# Reviewing a nanobody against EthD

The target is the ethyl tert-butyl ether degradation protein EthD from Chitinophagaceae, and the binder is a 120-residue nanobody. All binding verdicts here rest on predicted structures, so structures and outcomes alike are computed, not measured.

Target sequence: MYKVTVLYEHPTDPDAFEKHFKEHHLPLAQAMARMSRIEITRFETSADGGKPAYYRMAEIFFTSKQVMEETMGSPEGQATINDLHNLTTTGVKILLGNVE

Starting design: QVQLQESGGGLVQAGGSLRLSCAASGSIFSILISGWYRQAPGKQRELVAAIFFSGFANYANSVKGRFTISRDNAANTVYLQMNSLKPEDTAVYYCNVLASDERGIYRSYWGQGTQVTVSS

Backbone model:
């Protein structure tokens, strides 16, 4: 199992982010038929009770690295990636790895 | 700040070839995935080809066998070699990249587009 982890930096306008994420971005991501599943997290607090380092996390699972590359390079994957331009101005961290 | 500069468009007769370039400049530390898109008048923008950092490439069915996407990671440049051009390939071609800055923060960037016109 291979995973792409997306950590969203805190947006400048969280209400606009949430509206676009729910109405546009998540539907685009869900159209990636070859992903195994997607898990979405909204962070509440950091472990010390303060502001979390990131605003949200998406975890996108694939059966292999090759399936991940084929899916991310597909029209559906590219549409999701390109929509980051509409979703956020503060950007994302992206981590790639094997699930053990 | 990242800027994308497309070049290589123009007018060509059917059966001809063009090579598009997309040079990325600014605060770039890596490019994870790059793509070429096109938009003909009255149509939606469509993916033509995408290339991942590993070199894995994917193509729209309409261009498979005729177009080749490639990249030069040292130059932060992505190319589209377009062979056997047809009038239906006429469109504005856009480059898109998913690129990180020095802090490892990724964003999606679009170019301004380059016109490709294929005459019959």
């Amino acid at each position: 199992m291979y995973k792409v982890t997306v950590l969203y930096e805190h947006p400048t306008d969280p209400d606009a982010f949430e509206k676009h994420f729910k109405e546009h971005h998540l539907p685009l991501a869900q159209a990636m038929a070859r992903m195994s599943r997607i898990e979405i997290t909204r962070f509440e607090t950091s472990a010390d009770g303060g502001k979390p380092a990131y605003y949200r996390m998406a975890e996108i699972f694939f059966t292999s690295k090759q399936v991940m590359e084929e899916t991310m390079g597909s029209p559906e994957g590219q549409a999701t990636i390109n929509d980051l331009h509409n979703l956020t101005t503060t950007g994302v961290k992206i981590l790639l790895g094997n699930v053990e | 700040q990242v800027q994308l500069q497309e070049s290589g468009g123009g007018l060509v007769q059917a059966g001809g070839s063009l090579r598009l370039s997309c040079a990325a400049s600014g605060s770039i530390f890596s490019i994870l995935i790059s793509g070429w898109y096109r938009q003909a008048p009255g149509k939606q923008r469509e993916l033509v080809a995408a290339i991942f950092f590993s070199g894995f490439a994917n193509y729209a069915n309409s261009v498979k066998g005729r177009f080749t996407i490639s990249r030069d990671n040292a130059a932060n440049t992505v190319y589209l070699q377009m062979n056997s051009l047809k009038p239906e390939d006429t469109a504005v071609y856009y480059c898109n990249v998913l690129a990180s800055d020095e802090r490892g923060i990724y964003r999606s960037y679009w170019g301004q587009g380059t016109q490709v016109t294929v005459s019959s």

Residues are numbered sequentially along each chain, not by an antibody scheme.

In the starting design, CDR2 and the framework lie against the target's helices. The binder's Phe52, Ser54, Phe56 and Asn58 cover the stretch from target Met68 to Gly73, while its Tyr37 hydrogen-bonds to target Gln78 and Asn82. CDR3 runs from the helix bearing His85 to the target strand containing Val92 and Ile94, which CDR1 also touches. Each variant makes one substitution in the best design so far.

## The target strand and the neighbouring helix

The first variant changes Tyr106 to Lys in CDR3. The tyrosine rests on target Ile94 and forms a backbone-to-backbone hydrogen bond with target Val92. In this variant, the predicted interaction with the target is weakened. Lysine keeps both contacts, but the binder's Leu98 leaves Ile94 and its Arg107 loses a hydrogen bond to the backbone of target Thr90. A flexible, charged chain is probably a poor replacement for a ring on this nonpolar patch.

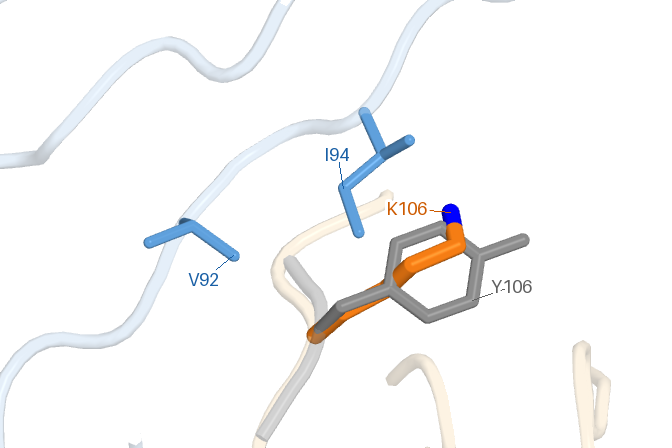
Tyr106 to Lys beside target Val92 and Ile94, with the old side chain gray, the new one orange and target residues blue. The close-ups each come from a single predicted structure, whose polar contacts are dashed; the description keeps to bonds found in a majority of the models.

In CDR1, Ile33 to Tyr replaces a residue that only grazes target Met72, Gly73, Gln78 and Ile81. Predicted binding deteriorates versus the best design so far. The tyrosine hydrogen-bonds to Gln78 and lies against both it and Ile81, so the contacts alone do not explain the loss. Burying a large side chain with a polar tip here may cost more than it returns.

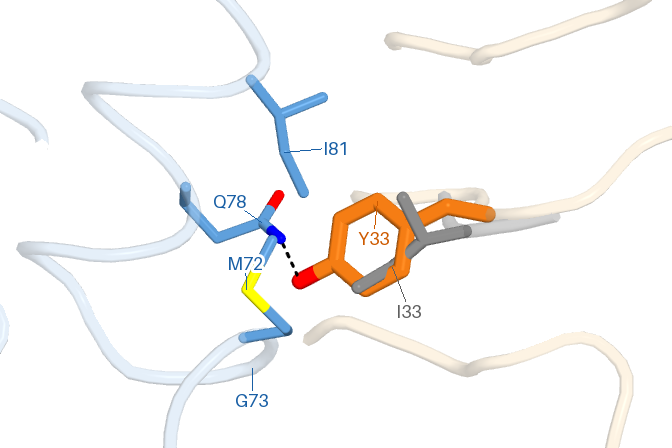
Ile33 to Tyr with target Met72, Gly73, Gln78 and Ile81.

Tyr106 to Gly removes the side chain that covers target Ile94. Were the binder to take on this substitution, the expected result would be a loss of binding. The backbone bond to target Val92 survives, but the Ile94 contact goes. Backbone pairing alone seems insufficient, and glycine may also loosen the loop.

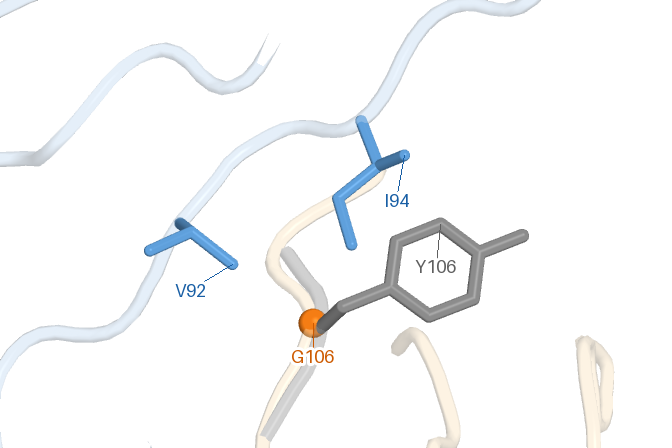
Tyr106 to Gly with target Val92 and Ile94.

Further along CDR3, Ser108 to Phe alters a residue whose backbone hydrogen-bonds to target His85. Predicted affinity stands below that of the best design so far. The ring meets target Asn82, and the His85 bond disappears. The binder's Leu47, Phe52 and Leu98 also lose contact with target Pro75, Met68 and Ile81, respectively, which suggests that the bulky ring shifts how the nanobody sits.

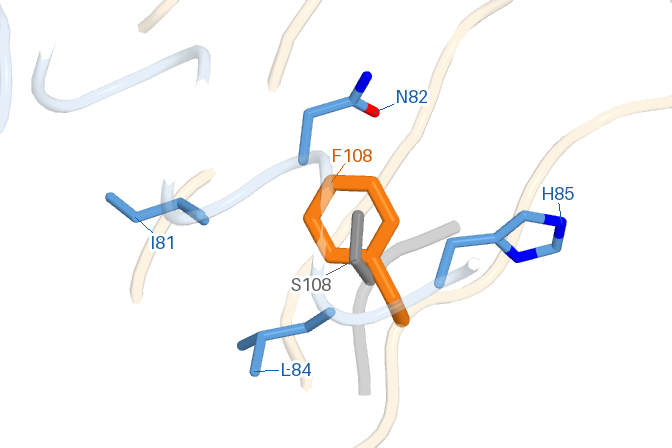
Ser108 to Phe with target Ile81, Asn82, Leu84 and His85.

## CDR1 and CDR2 around the site

Leu32 to Met changes the CDR1 residue that touches target Ile94. For the modelled complex, this is an affinity-neutral change. Methionine keeps the Ile94 contact, although the binder's Asn96 loses its hydrogen bond to target Asn82. One medium-sized aliphatic chain apparently serves about as well as another. Leu32 stays.

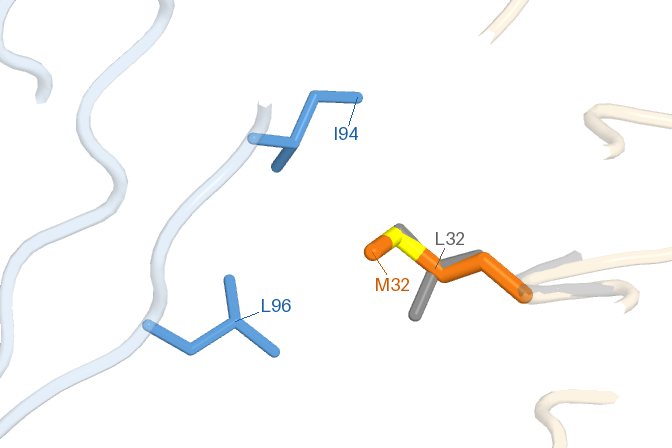
Leu32 to Met with target Ile94 and Leu96.

In CDR2, Phe56 to His replaces a ring lying across target Glu69 and Glu70. The predicted interaction is essentially preserved. Histidine touches Glu69 but not Glu70, so covering the latter seems to matter little. The substitution is not carried forward.

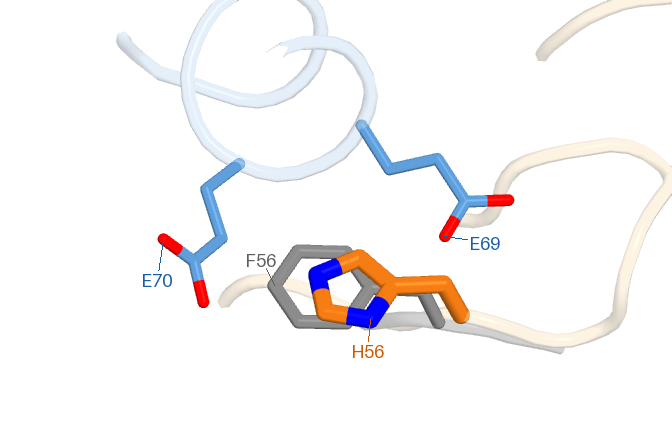
Phe56 to His with target Glu69 and Glu70.

## Side chains facing the strand and the acidic patch

Arg103 to Asn changes a CDR3 residue with only glancing contact to target Lys93. Computed binding holds steady versus the best design so far. Asparagine is just as peripheral, so the positive charge appears to contribute little in this design. Arg103 remains.

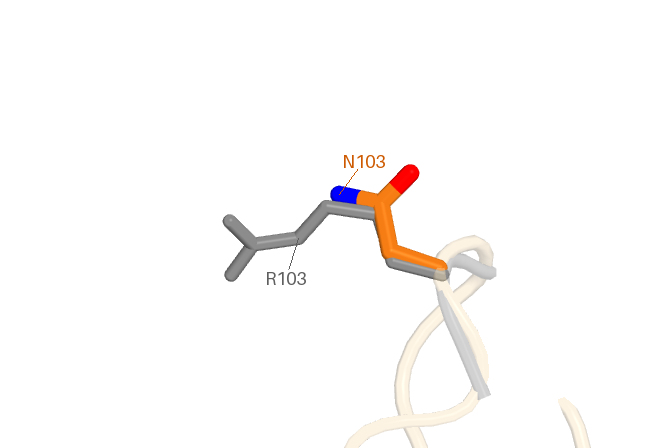
Arg103 to Asn, with no target residue close enough to be drawn.

Tyr106 to Phe removes the hydroxyl from the residue that contacts target Val92 and Ile94. With this substitution, the binder would be expected to show little change in binding. Both the backbone bond and the Ile94 contact persist, implying that the ring matters and the hydroxyl is dispensable. With no gain, tyrosine is retained.

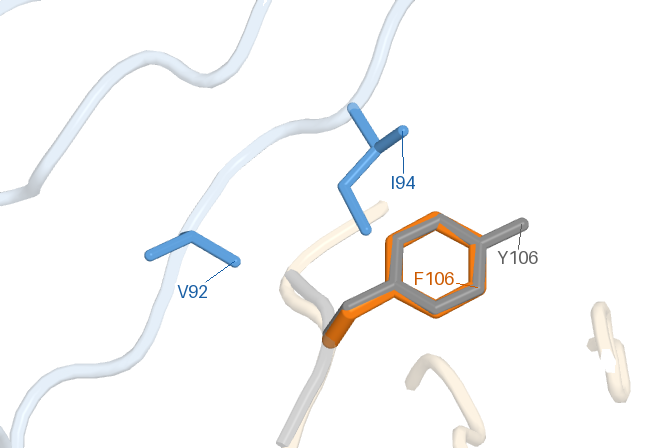
Tyr106 to Phe with target Val92 and Ile94.

Phe56 to Asn puts a small amide in place of the ring over target Glu69 and Glu70. Predicted affinity stands about level with that of the best design so far. Asparagine touches Glu69 and hydrogen-bonds to it, while giving up Glu70. Together with the histidine result, this suggests a tolerant position where polar and nonpolar contacts serve similarly. Phe56 stays.

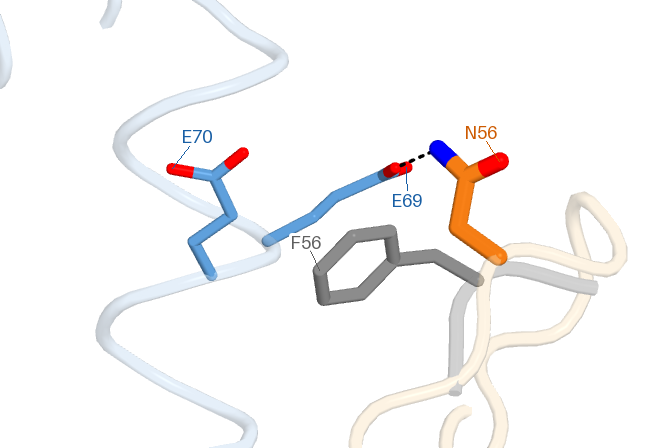
Phe56 to Asn with target Glu69 and Glu70.

## CDR3 between strand and helix

Tyr106 to Thr places a short, branched side chain where the ring meets target Ile94, beside the backbone bond to Val92. The change is computed to reduce affinity. Threonine keeps that bond and touches both residues, but the binder's Leu98 loses Ile94 and its Ser108 loses the bond to target His85. The ring may help support neighbouring contacts in a way threonine cannot.

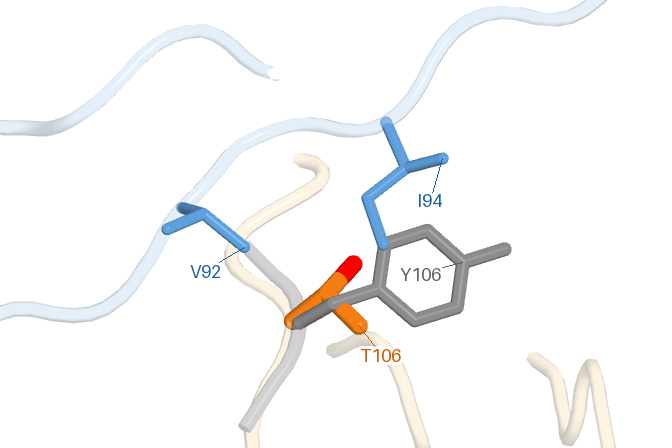
Tyr106 to Thr with target Val92 and Ile94.

Ser108 to Tyr returns to the residue whose backbone bonds to target His85. The modelled interaction is weakened. Tyrosine gives up that bond, hydrogen-bonds to target Gln78 and Asn82, and leans on Ile81 and Asn82. These additions bring no net benefit, and as with phenylalanine, a large ring probably fits poorly against this helix.

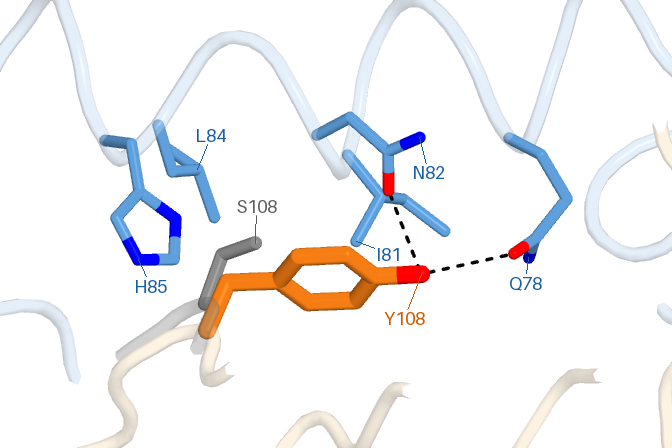
Ser108 to Tyr with target Gln78, Ile81, Asn82, Leu84 and His85.

Tyr106 to Leu offers an aliphatic substitute for the residue paired with target Val92 and resting on Ile94. Predicted binding deteriorates sharply versus the best design so far, which is still the starting sequence. Leucine keeps both contacts, but the binder's Leu98 leaves Ile94, and its Ser108 trades the bond to target His85 for one to Asn82. Similar losses occur with threonine, so they do not account for the size of the drop. Hydrophobicity alone seems inadequate here, and a flat aromatic shape is the likelier requirement.

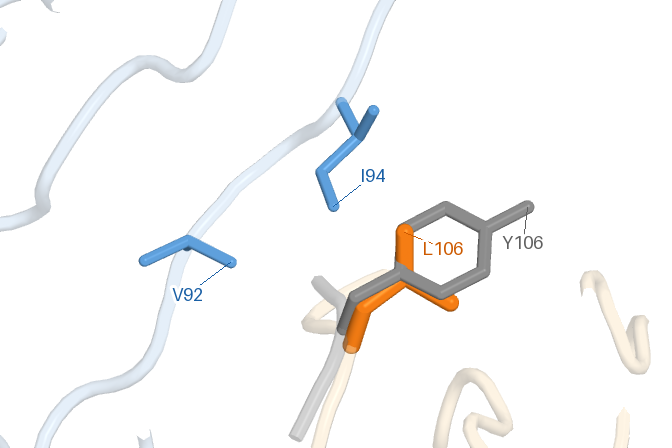
Tyr106 to Leu with target Val92 and Ile94.

## CDR1 and CDR3 along the strand and helix

Leu32 to Phe enlarges the CDR1 side chain next to target Ile94. Were the binder to adopt it, the predicted result would be an improvement in binding. The ring contacts target Leu96 instead of Ile94, while the binder's Asn96 loses its bond to target Asn82, as it does with methionine. Phenylalanine probably helps by reaching nonpolar surface further along the strand. This variant becomes the best design so far.

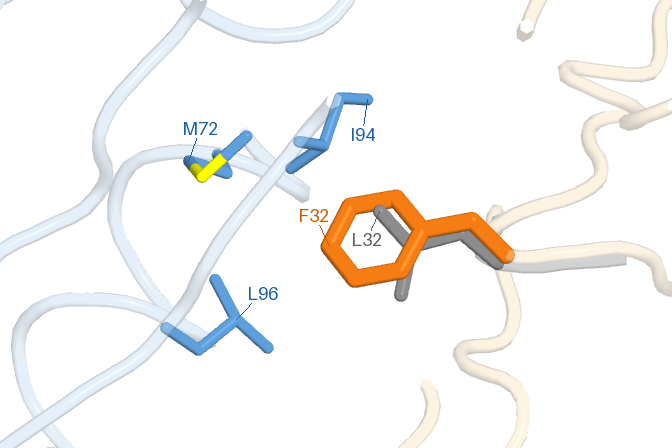
Leu32 to Phe with target Met72, Ile94 and Leu96.

With Phe32 in place, Gly104 to Arg adds a long side chain at a CDR3 position that only brushes target Val92 and Lys93. Predicted affinity stands about level with that of the best design so far. Arginine makes no firmer contact and presumably points toward solvent. Gly104 is kept.

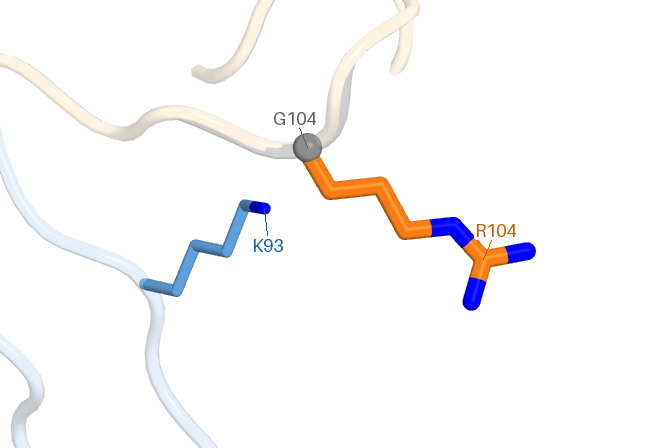
Gly104 to Arg with target Lys93.

Ser108 to Pro replaces a serine that, in the Phe32 design, touches target Leu84 and His85 and bonds to His85 through its backbone. For the modelled complex, this is an affinity-enhancing change. Proline loses that bond but nestles against target Asn82, Leu84 and His85. The binder's Asn96 regains its bond to Asn82, while its Ile33 and Trp110 lose contact with Ile81 and His85, respectively.

Proline's compact ring may fit the helix and stiffen CDR3. Because phenylalanine, tyrosine and proline all forfeit the His85 bond, shape seems a better explanation of their differing outcomes than that bond. Pro108 is carried forward.

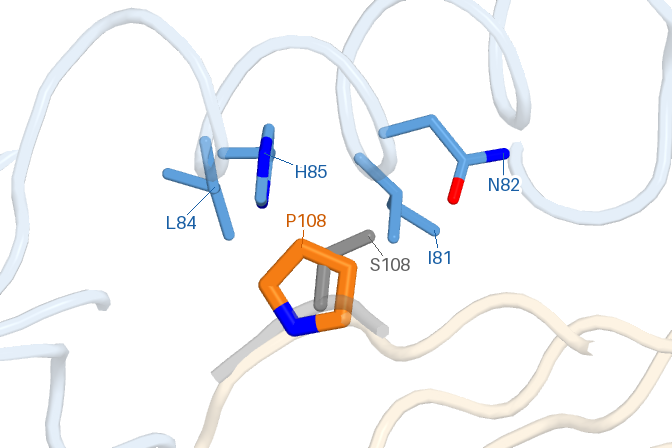
Ser108 to Pro with target Ile81, Asn82, Leu84 and His85.

Ile105 to Met changes a CDR3 residue that now touches target Glu9 and Gly91. In this variant, the predicted interaction is strengthened. Methionine keeps those contacts and extends to target Val92 and Lys93. The binder's Arg103 gains a salt bridge to Glu9 and a backbone hydrogen bond to Lys93, and its Arg107 settles against Thr89, although its Phe52 leaves Met68. The unbranched chain likely lets the loop lie closer along the strand. Met105 is kept.

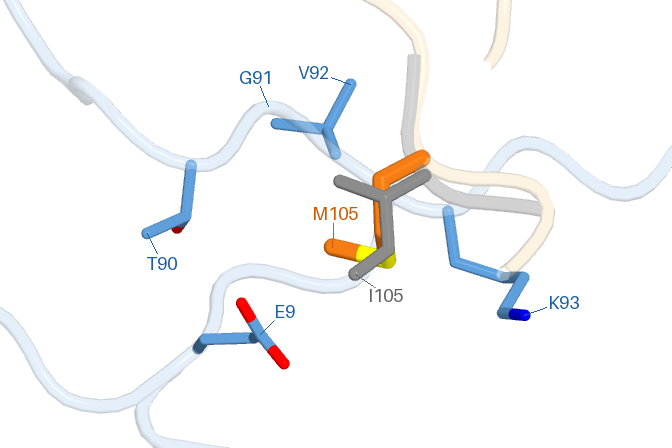
Ile105 to Met with target Glu9, Thr90, Gly91, Val92 and Lys93.

## The assembled interface

The best design overall combines Leu32 to Phe, Ser108 to Pro and Ile105 to Met. Its predicted binding is far better than that of the starting design, and its interface is modelled with confidence.

Final design: QVQLQESGGGLVQAGGSLRLSCAASGSIFSIFISGWYRQAPGKQRELVAAIFFSGFANYANSVKGRFTISRDNAANTVYLQMNSLKPEDTAVYYCNVLASDERGMYRPYWGQGTQVTVSS

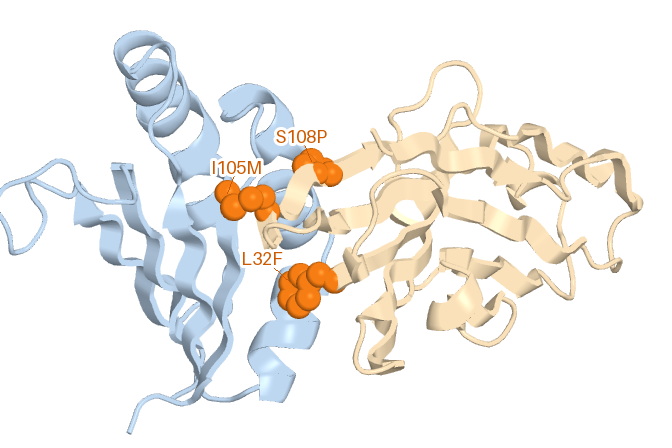
The final complex, with the target pale blue, the binder pale orange and the side chains that differ from the start as orange spheres.

## What this target wants

Along the target strand, the predictions favor an aromatic residue at binder position 106, either Tyr or Phe, covering Ile94 while its backbone pairs with Val92. They also favor Phe at 32 to reach Leu96, and a long, flexible Met at 105 to lie along Gly91 to Lys93. Against target Asn82, Leu84 and His85, they favor a compact Pro at 108.

The binder's Tyr37, Asn96, Ser54 and Asn58 supply hydrogen bonds to the helices, though none was varied. Positions 56, 103 and 104 tolerate the substitutions tried, but Arg103 was tested before its salt bridge to target Glu9 appeared and may matter more in the final design.

The predictions argue against Lys, Gly, Thr or especially Leu at 106, against large aromatic rings at 108, and against Tyr at 33. On this surface, they reward side chains of suitable shape more consistently than added hydrogen bonds.